The target is a DUF2513 domain-containing protein from Endozoicomonas.

Target sequence: MADIHIDDFYHDCTRILVRLHEVFPRLTSVYIDDIIGRFETDEYGIASHRHQACFDTLLWLAAEGYIRYQDRVRTEGLDQVVLTEKAFLRLSRFSPCEPEPSTPASIIRKRSTLLWSMKQALKSGSSDTICQVASRFFSSNYHHEPKEMSE

Starting minibinder sequence: SRREWELERLINRLRRMLYENMYDALDRGDKEEAAEIRKILNAIFEKGGRLSKEELRELREEFRGAFERMAERSREFRRLYDAIRRFLRR

Every structure and outcome here is a computed prediction, plausible but untested by experiment.

## Round 1: Position 19

We begin with Tyr19Arg, in the binder's first helix, and computed binding goes down sharply. In the starting design, our reference for now, the tyrosine rests against target Tyr31 and Glu76 and hydrogen-bonds to Asp33. With arginine, no reliable complex emerges. Despite the nearby acids, a positive charge apparently cannot replace that ring.

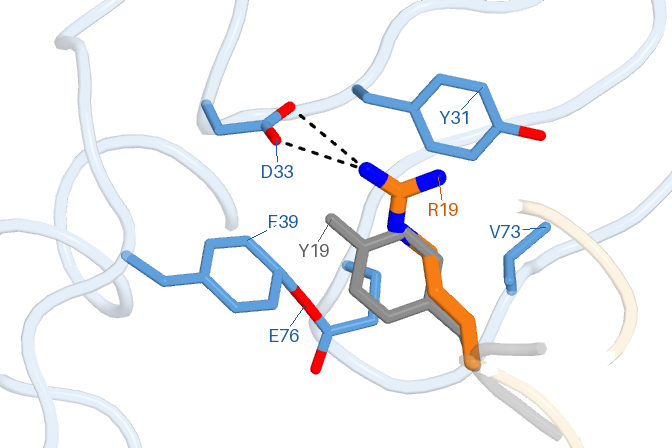
Tyr19Arg, with the old side chain gray, the new one orange, and target residues including Tyr31, Asp33 and Glu76 blue. Only one of the repeated predictions is pictured each time, with dashes for its possible hydrogen bonds; the text follows the consensus of the predictions, so the two can differ.

## Round 2: Position 38

Arg38Glu, in the second helix, brings a large predicted loss. The arginine forms a salt bridge with target Asp33, whereas the mutant cannot be placed with any certainty. Turning attraction into repulsion is the likely cause.

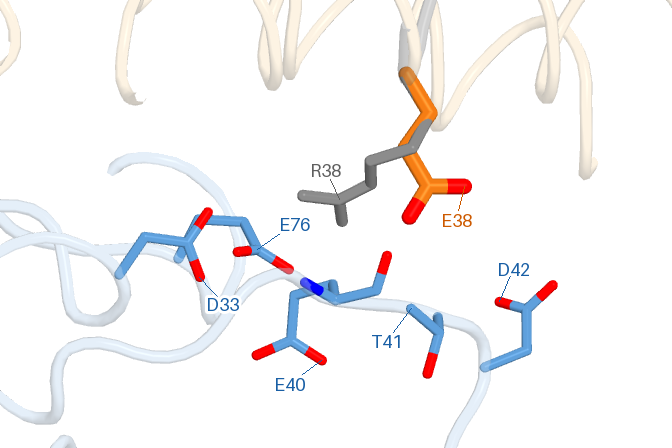
Arg38Glu laid onto the reference pose, with target Asp33, Glu40, Asp42 and Glu76.

## Round 3: Position 45

Further along that helix, Phe45Ser makes a far better predicted binder and becomes the reference. Phenylalanine lies against target Asp33, Gly37 and Phe39; serine instead hydrogen-bonds to Asp33. Meanwhile, binder Glu8 and Asn12 gain hydrogen bonds to target Thr28, and Asn12 meets target Ser29. Removing bulk may let the first helix settle more closely.

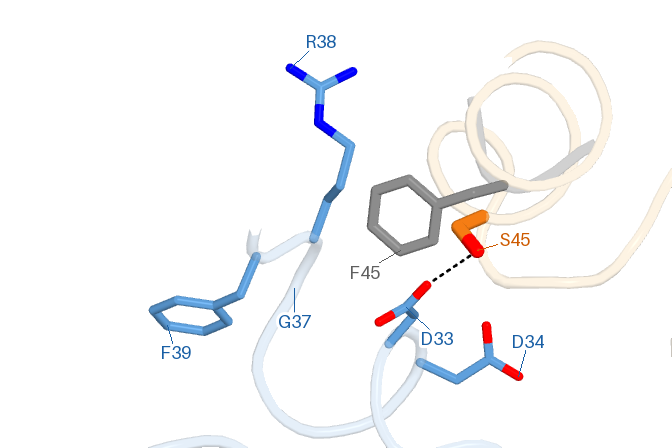
Phe45Ser beside target Asp33, Gly37 and Phe39.

## Round 4: Position 49

With Gly49Lys, in the loop after the second helix, predicted affinity is lower. Glycine only grazes target Arg19 and Asp34, while lysine brings a positive charge near Arg19, probably repelling it. The backbone hydrogen bond between binder Gly48 and Arg19 disappears, as do the bonds to target Thr28.

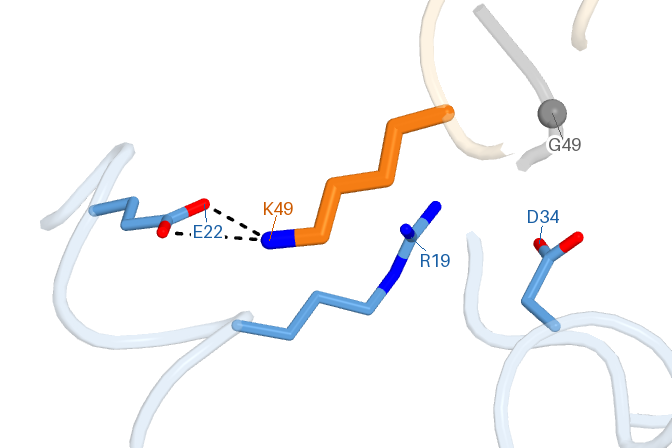
Gly49Lys near target Arg19, Glu22 and Asp34.

## Round 5: Along the first helix

Arg15His/Arg16His/Glu20Gln/Tyr23Glu is far inferior by the score. In the reference, binder Arg15 pairs with target Asp34, binder Arg16 with target Asp71 and Asp79, and binder Glu20 with target Arg74. Binder Tyr23 covers target Arg74 and Glu76. The mutant has no dependable binding arrangement. Losing those charge pairs could explain it, though we cannot blame any single mutation.

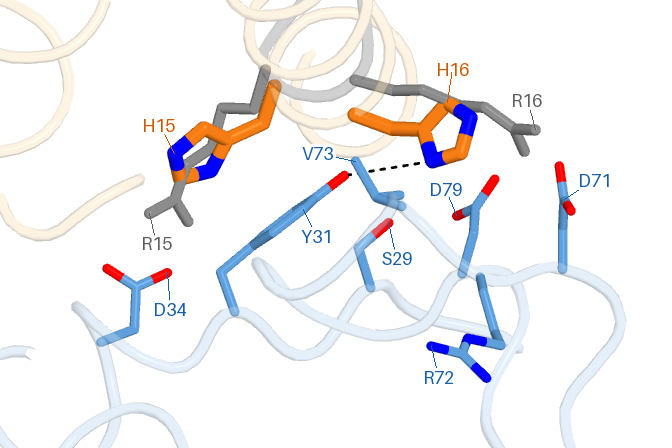
Arg15His and Arg16His with target Tyr31, Asp34, Asp71 and Asp79.

## Round 6: Position 23

Tyr23Asn, in the first helix, leaves computed binding about level, so we keep the tyrosine. Asparagine still touches target Arg74 and hydrogen-bonds to Glu76, suggesting the ring is dispensable here. Elsewhere, binder Glu46 meets target Arg38, while binder Trp5 leaves target Arg26 and the bonds to target Thr28 go.

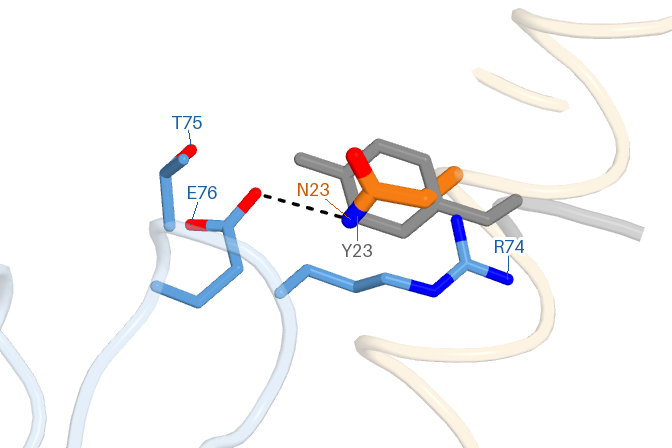
Tyr23Asn beside target Arg74, Thr75 and Glu76.

## Round 7: Position 12

Asn12His, also in the first helix, gives a poorer predicted binder. Like asparagine, histidine hydrogen-bonds to target Thr28 and touches Ser29. However, binder Glu8 loses Thr28, and binder Arg38 loses its salt bridge to target Asp33. Perhaps the larger side chain nudges the binder out of position.

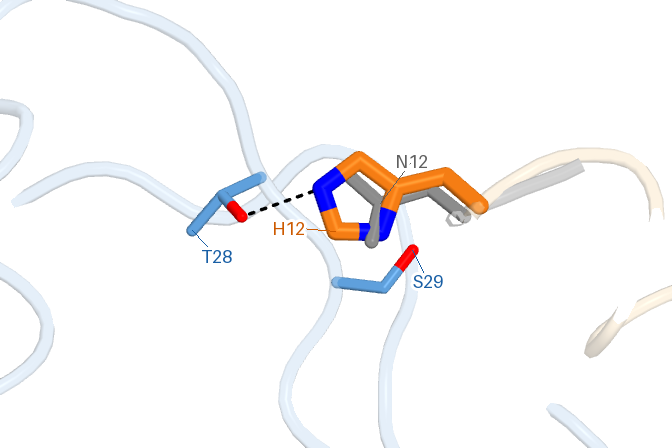
Asn12His next to target Thr28 and Ser29.

## Round 8: Two helices and the loop

For Glu8Gln/Asn42Arg/Ala43Val/Gly48Asp, predicted affinity is much lower. Binder position 8 gives up its salt bridge to target Arg26 and its hydrogen bond to Thr28. In the second helix, position 42 loses target Arg38, and position 43 makes no lasting contact either way. In the loop, Asp48 merely brushes target Arg19, where glycine had a backbone hydrogen bond. Any of these losses may contribute.

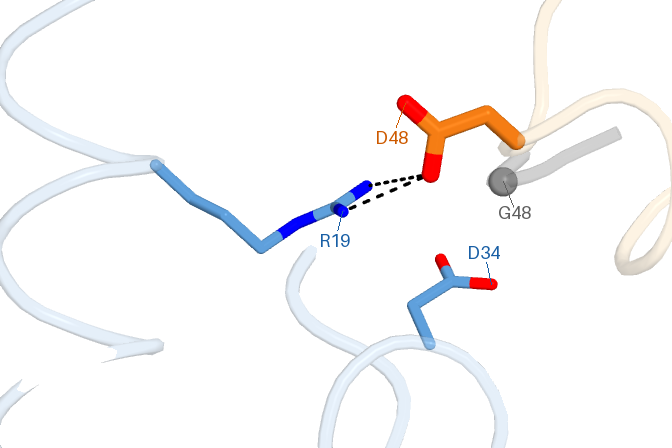
Gly48Asp near target Arg19 and Asp34.

## Round 9: First helix and loop

Glu8Tyr/Asn12His/Tyr23Glu/Gly49Lys is roughly equal by the score, and the reference stays. Binder Tyr8 scarcely reaches target Arg26 and Thr28, and His12 switches its hydrogen bond to target Asp79. Binder Glu23 bonds to target Thr75 but sits near the like-charged Glu76. Binder Lys49 again approaches target Arg19, now also pairing with Asp34.

Notice that Asn12His and Gly49Lys are each predicted losses alone. The new contacts may compensate, so a mutation's cost seems to depend on its company.

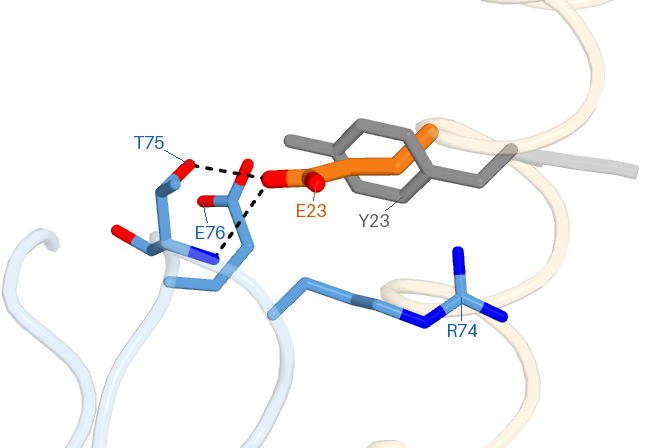
Tyr23Glu with target Arg74, Thr75 and Glu76.

## Round 10: Positions 5, 12, 15 and 20

Computed binding goes down steeply with Trp5Asp/Asn12Leu/Arg15Tyr/Glu20Gln, all in the first helix. Binder position 5 largely withdraws from target Arg26, and leucine cannot supply asparagine's side-chain hydrogen bond to target Thr28. Binder Tyr15 keeps target Tyr31 and trades the Asp34 salt bridge for a hydrogen bond. Target Arg74 loses binder positions 20 and 24 as partners, and gaining binder Asp27 appears insufficient.

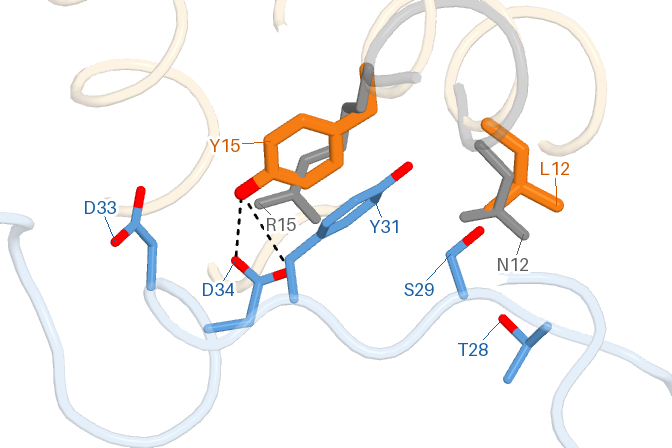
Asn12Leu and Arg15Tyr with target Thr28, Ser29, Tyr31 and Asp34.

## Round 11: Positions 16 and 48

Arg16Lys/Gly48Glu is a predicted gain, and both mutations join the reference. In the first helix, lysine preserves arginine's salt bridges to target Asp71 and Asp79 and the backbone hydrogen bond to Tyr31. In the loop, glutamate keeps the backbone bond to target Arg19 and adds a salt bridge to target Arg15.

Binder Asn12 also gains a backbone bond to target Tyr31, although binder Tyr19 and Arg38 lose their bonds to target Asp33. The added charge pair is a tempting explanation, but neither mutation is tested alone.

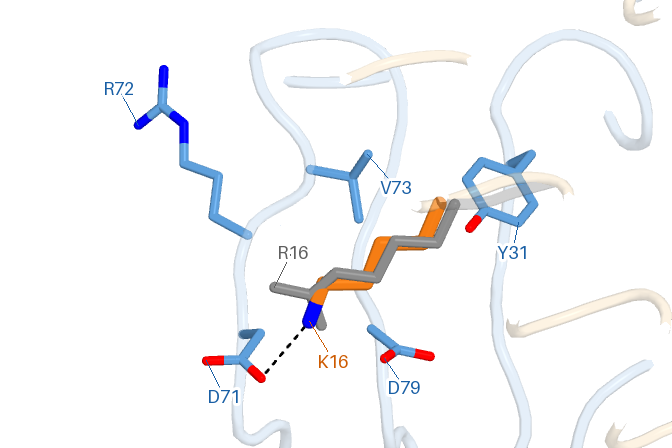
Arg16Lys among target Tyr31, Asp71, Val73 and Asp79.

## Round 12: Across two helices

Asn12Lys/Arg15His/Tyr19Thr/Arg38Met yields a far poorer predicted binder, with no trustworthy placement on the target. Binder Asn12, Arg15 and Tyr19 all contact target Tyr31 in the reference, whereas binder Arg38 now only skims target Glu76. Disruption around Tyr31 is therefore a reasonable suspect, echoing the first round.

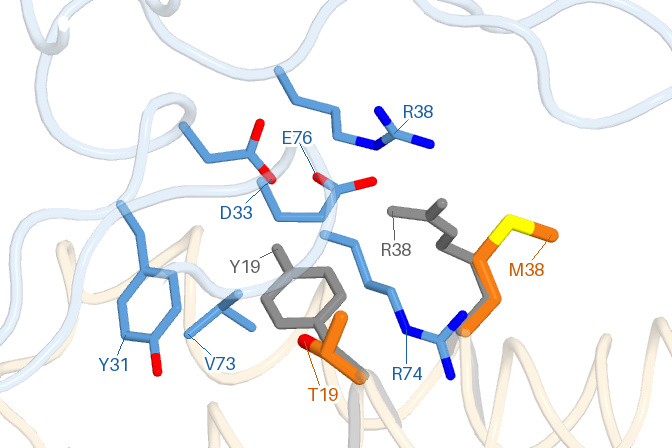
Tyr19Thr and Arg38Met laid onto the reference pose, with target Tyr31, Asp33, Val73 and Glu76.

## Round 13: Positions 13, 15, 22 and 27

With Arg13Lys/Arg15Gln/Met22Lys/Asp27Glu in the first helix, predicted affinity is higher, and we have a new reference. Binder Gln15 stays against target Tyr31 and hydrogen-bonds to Asp34, giving up a salt bridge but removing a positive charge near target Arg19. Binder Lys22 pairs with target Glu76, where methionine made no lasting contact. Position 13 remains unengaged, and Glu27 hardly reaches target Arg74.

Target Asp33 now hydrogen-bonds to binder Tyr19 instead of Ser45, and binder Gly49 gains a backbone bond to target Asp34. Better charge matching may be responsible, but the credit belongs to the set.

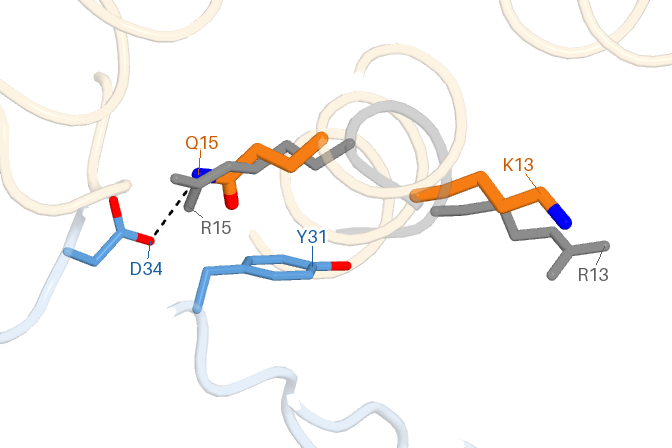
Arg13Lys and Arg15Gln with target Tyr31 and Asp34.

## Round 14: Position 49 again

Gly49Phe produces a large predicted loss. The loop's backbone bond to target Asp34 vanishes, and the ring finds no stable partner. Farther away, binder Trp5 leaves target Arg26, and the bonds to target Thr28 break. Glycine's small size or flexibility may help this loop fit.

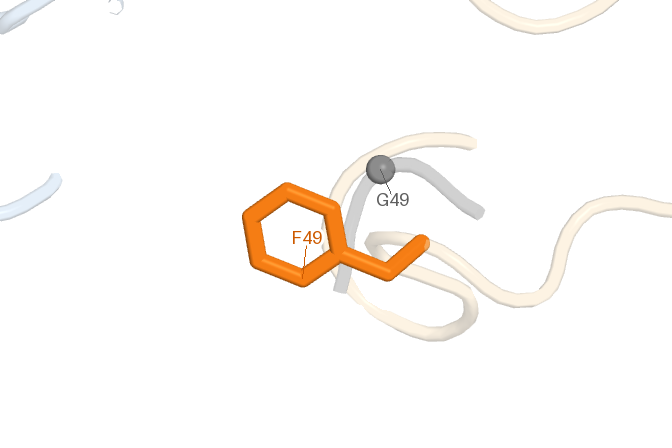
Gly49Phe, with the old binder laid onto the new pose and no target residue close enough to draw.

## Round 15: Positions 23, 27, 38 and 50

Tyr23Asn/Glu27Met/Arg38Lys/Arg50Thr is greatly inferior by the score. Binder Asn23 keeps target Arg74 but loses Glu76, which also parts from binder Lys22. In the loop, Thr50 loses arginine's contact with target Arg19 and salt bridge to target Glu22. Binder positions 27 and 38 have marginal contact at most, before or after. The lost salt bridges may matter, but these mutations cannot be disentangled.

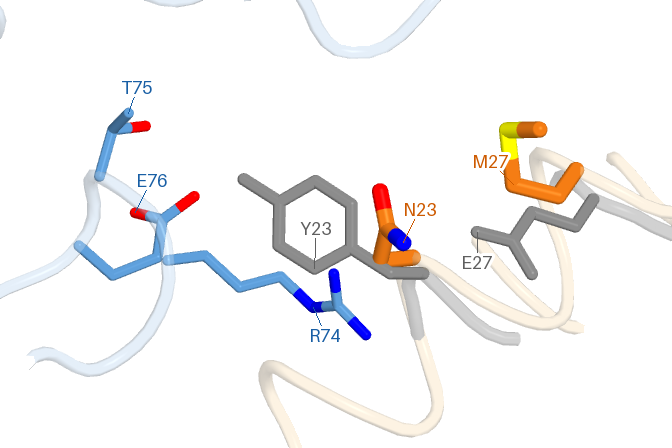
Tyr23Asn and Glu27Met with target Arg74, Thr75 and Glu76.

## The resulting design

The best design overall comes from round 13. It carries Arg13Lys/Arg15Gln/Arg16Lys/Met22Lys/Asp27Glu/Phe45Ser/Gly48Glu and is a far better predicted binder than the start, with a confidently modelled interface.

Final sequence: SRREWELERLINKLQKMLYENKYDALERGDKEEAAEIRKILNAISEKEGRLSKEELRELREEFRGAFERMAERSREFRRLYDAIRRFLRR

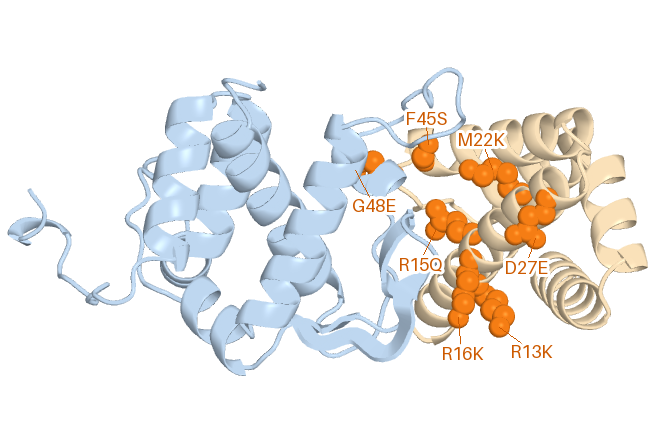
The final complex, with the target pale blue, the binder pale orange and side chains that differ from the start as orange spheres.

So what does this target want? The predictions favor a first helix that surrounds target Tyr31 with binder Asn12, a neutral polar Gln15, a positive residue at 16 that reaches target Asp79, and an aromatic Tyr19. Binder Trp5 and Glu8 engage target Arg26 and Thr28. At the other end, acids at binder positions 20 and 24 meet target Arg74, while Lys22 and a hydrogen-bond donor at 23 meet target Glu76.

Beyond that helix, they favor a small polar serine at binder position 45, the one gain traced to a single mutation, and a loop of Glu48, Gly49 and Arg50 facing target Arg19, Asp34 and Glu22. They argue against arginine at binder position 19, an acid at 38, a lone bulky substitution at 12 or 49, and removing several polar contacts without supplying new ones.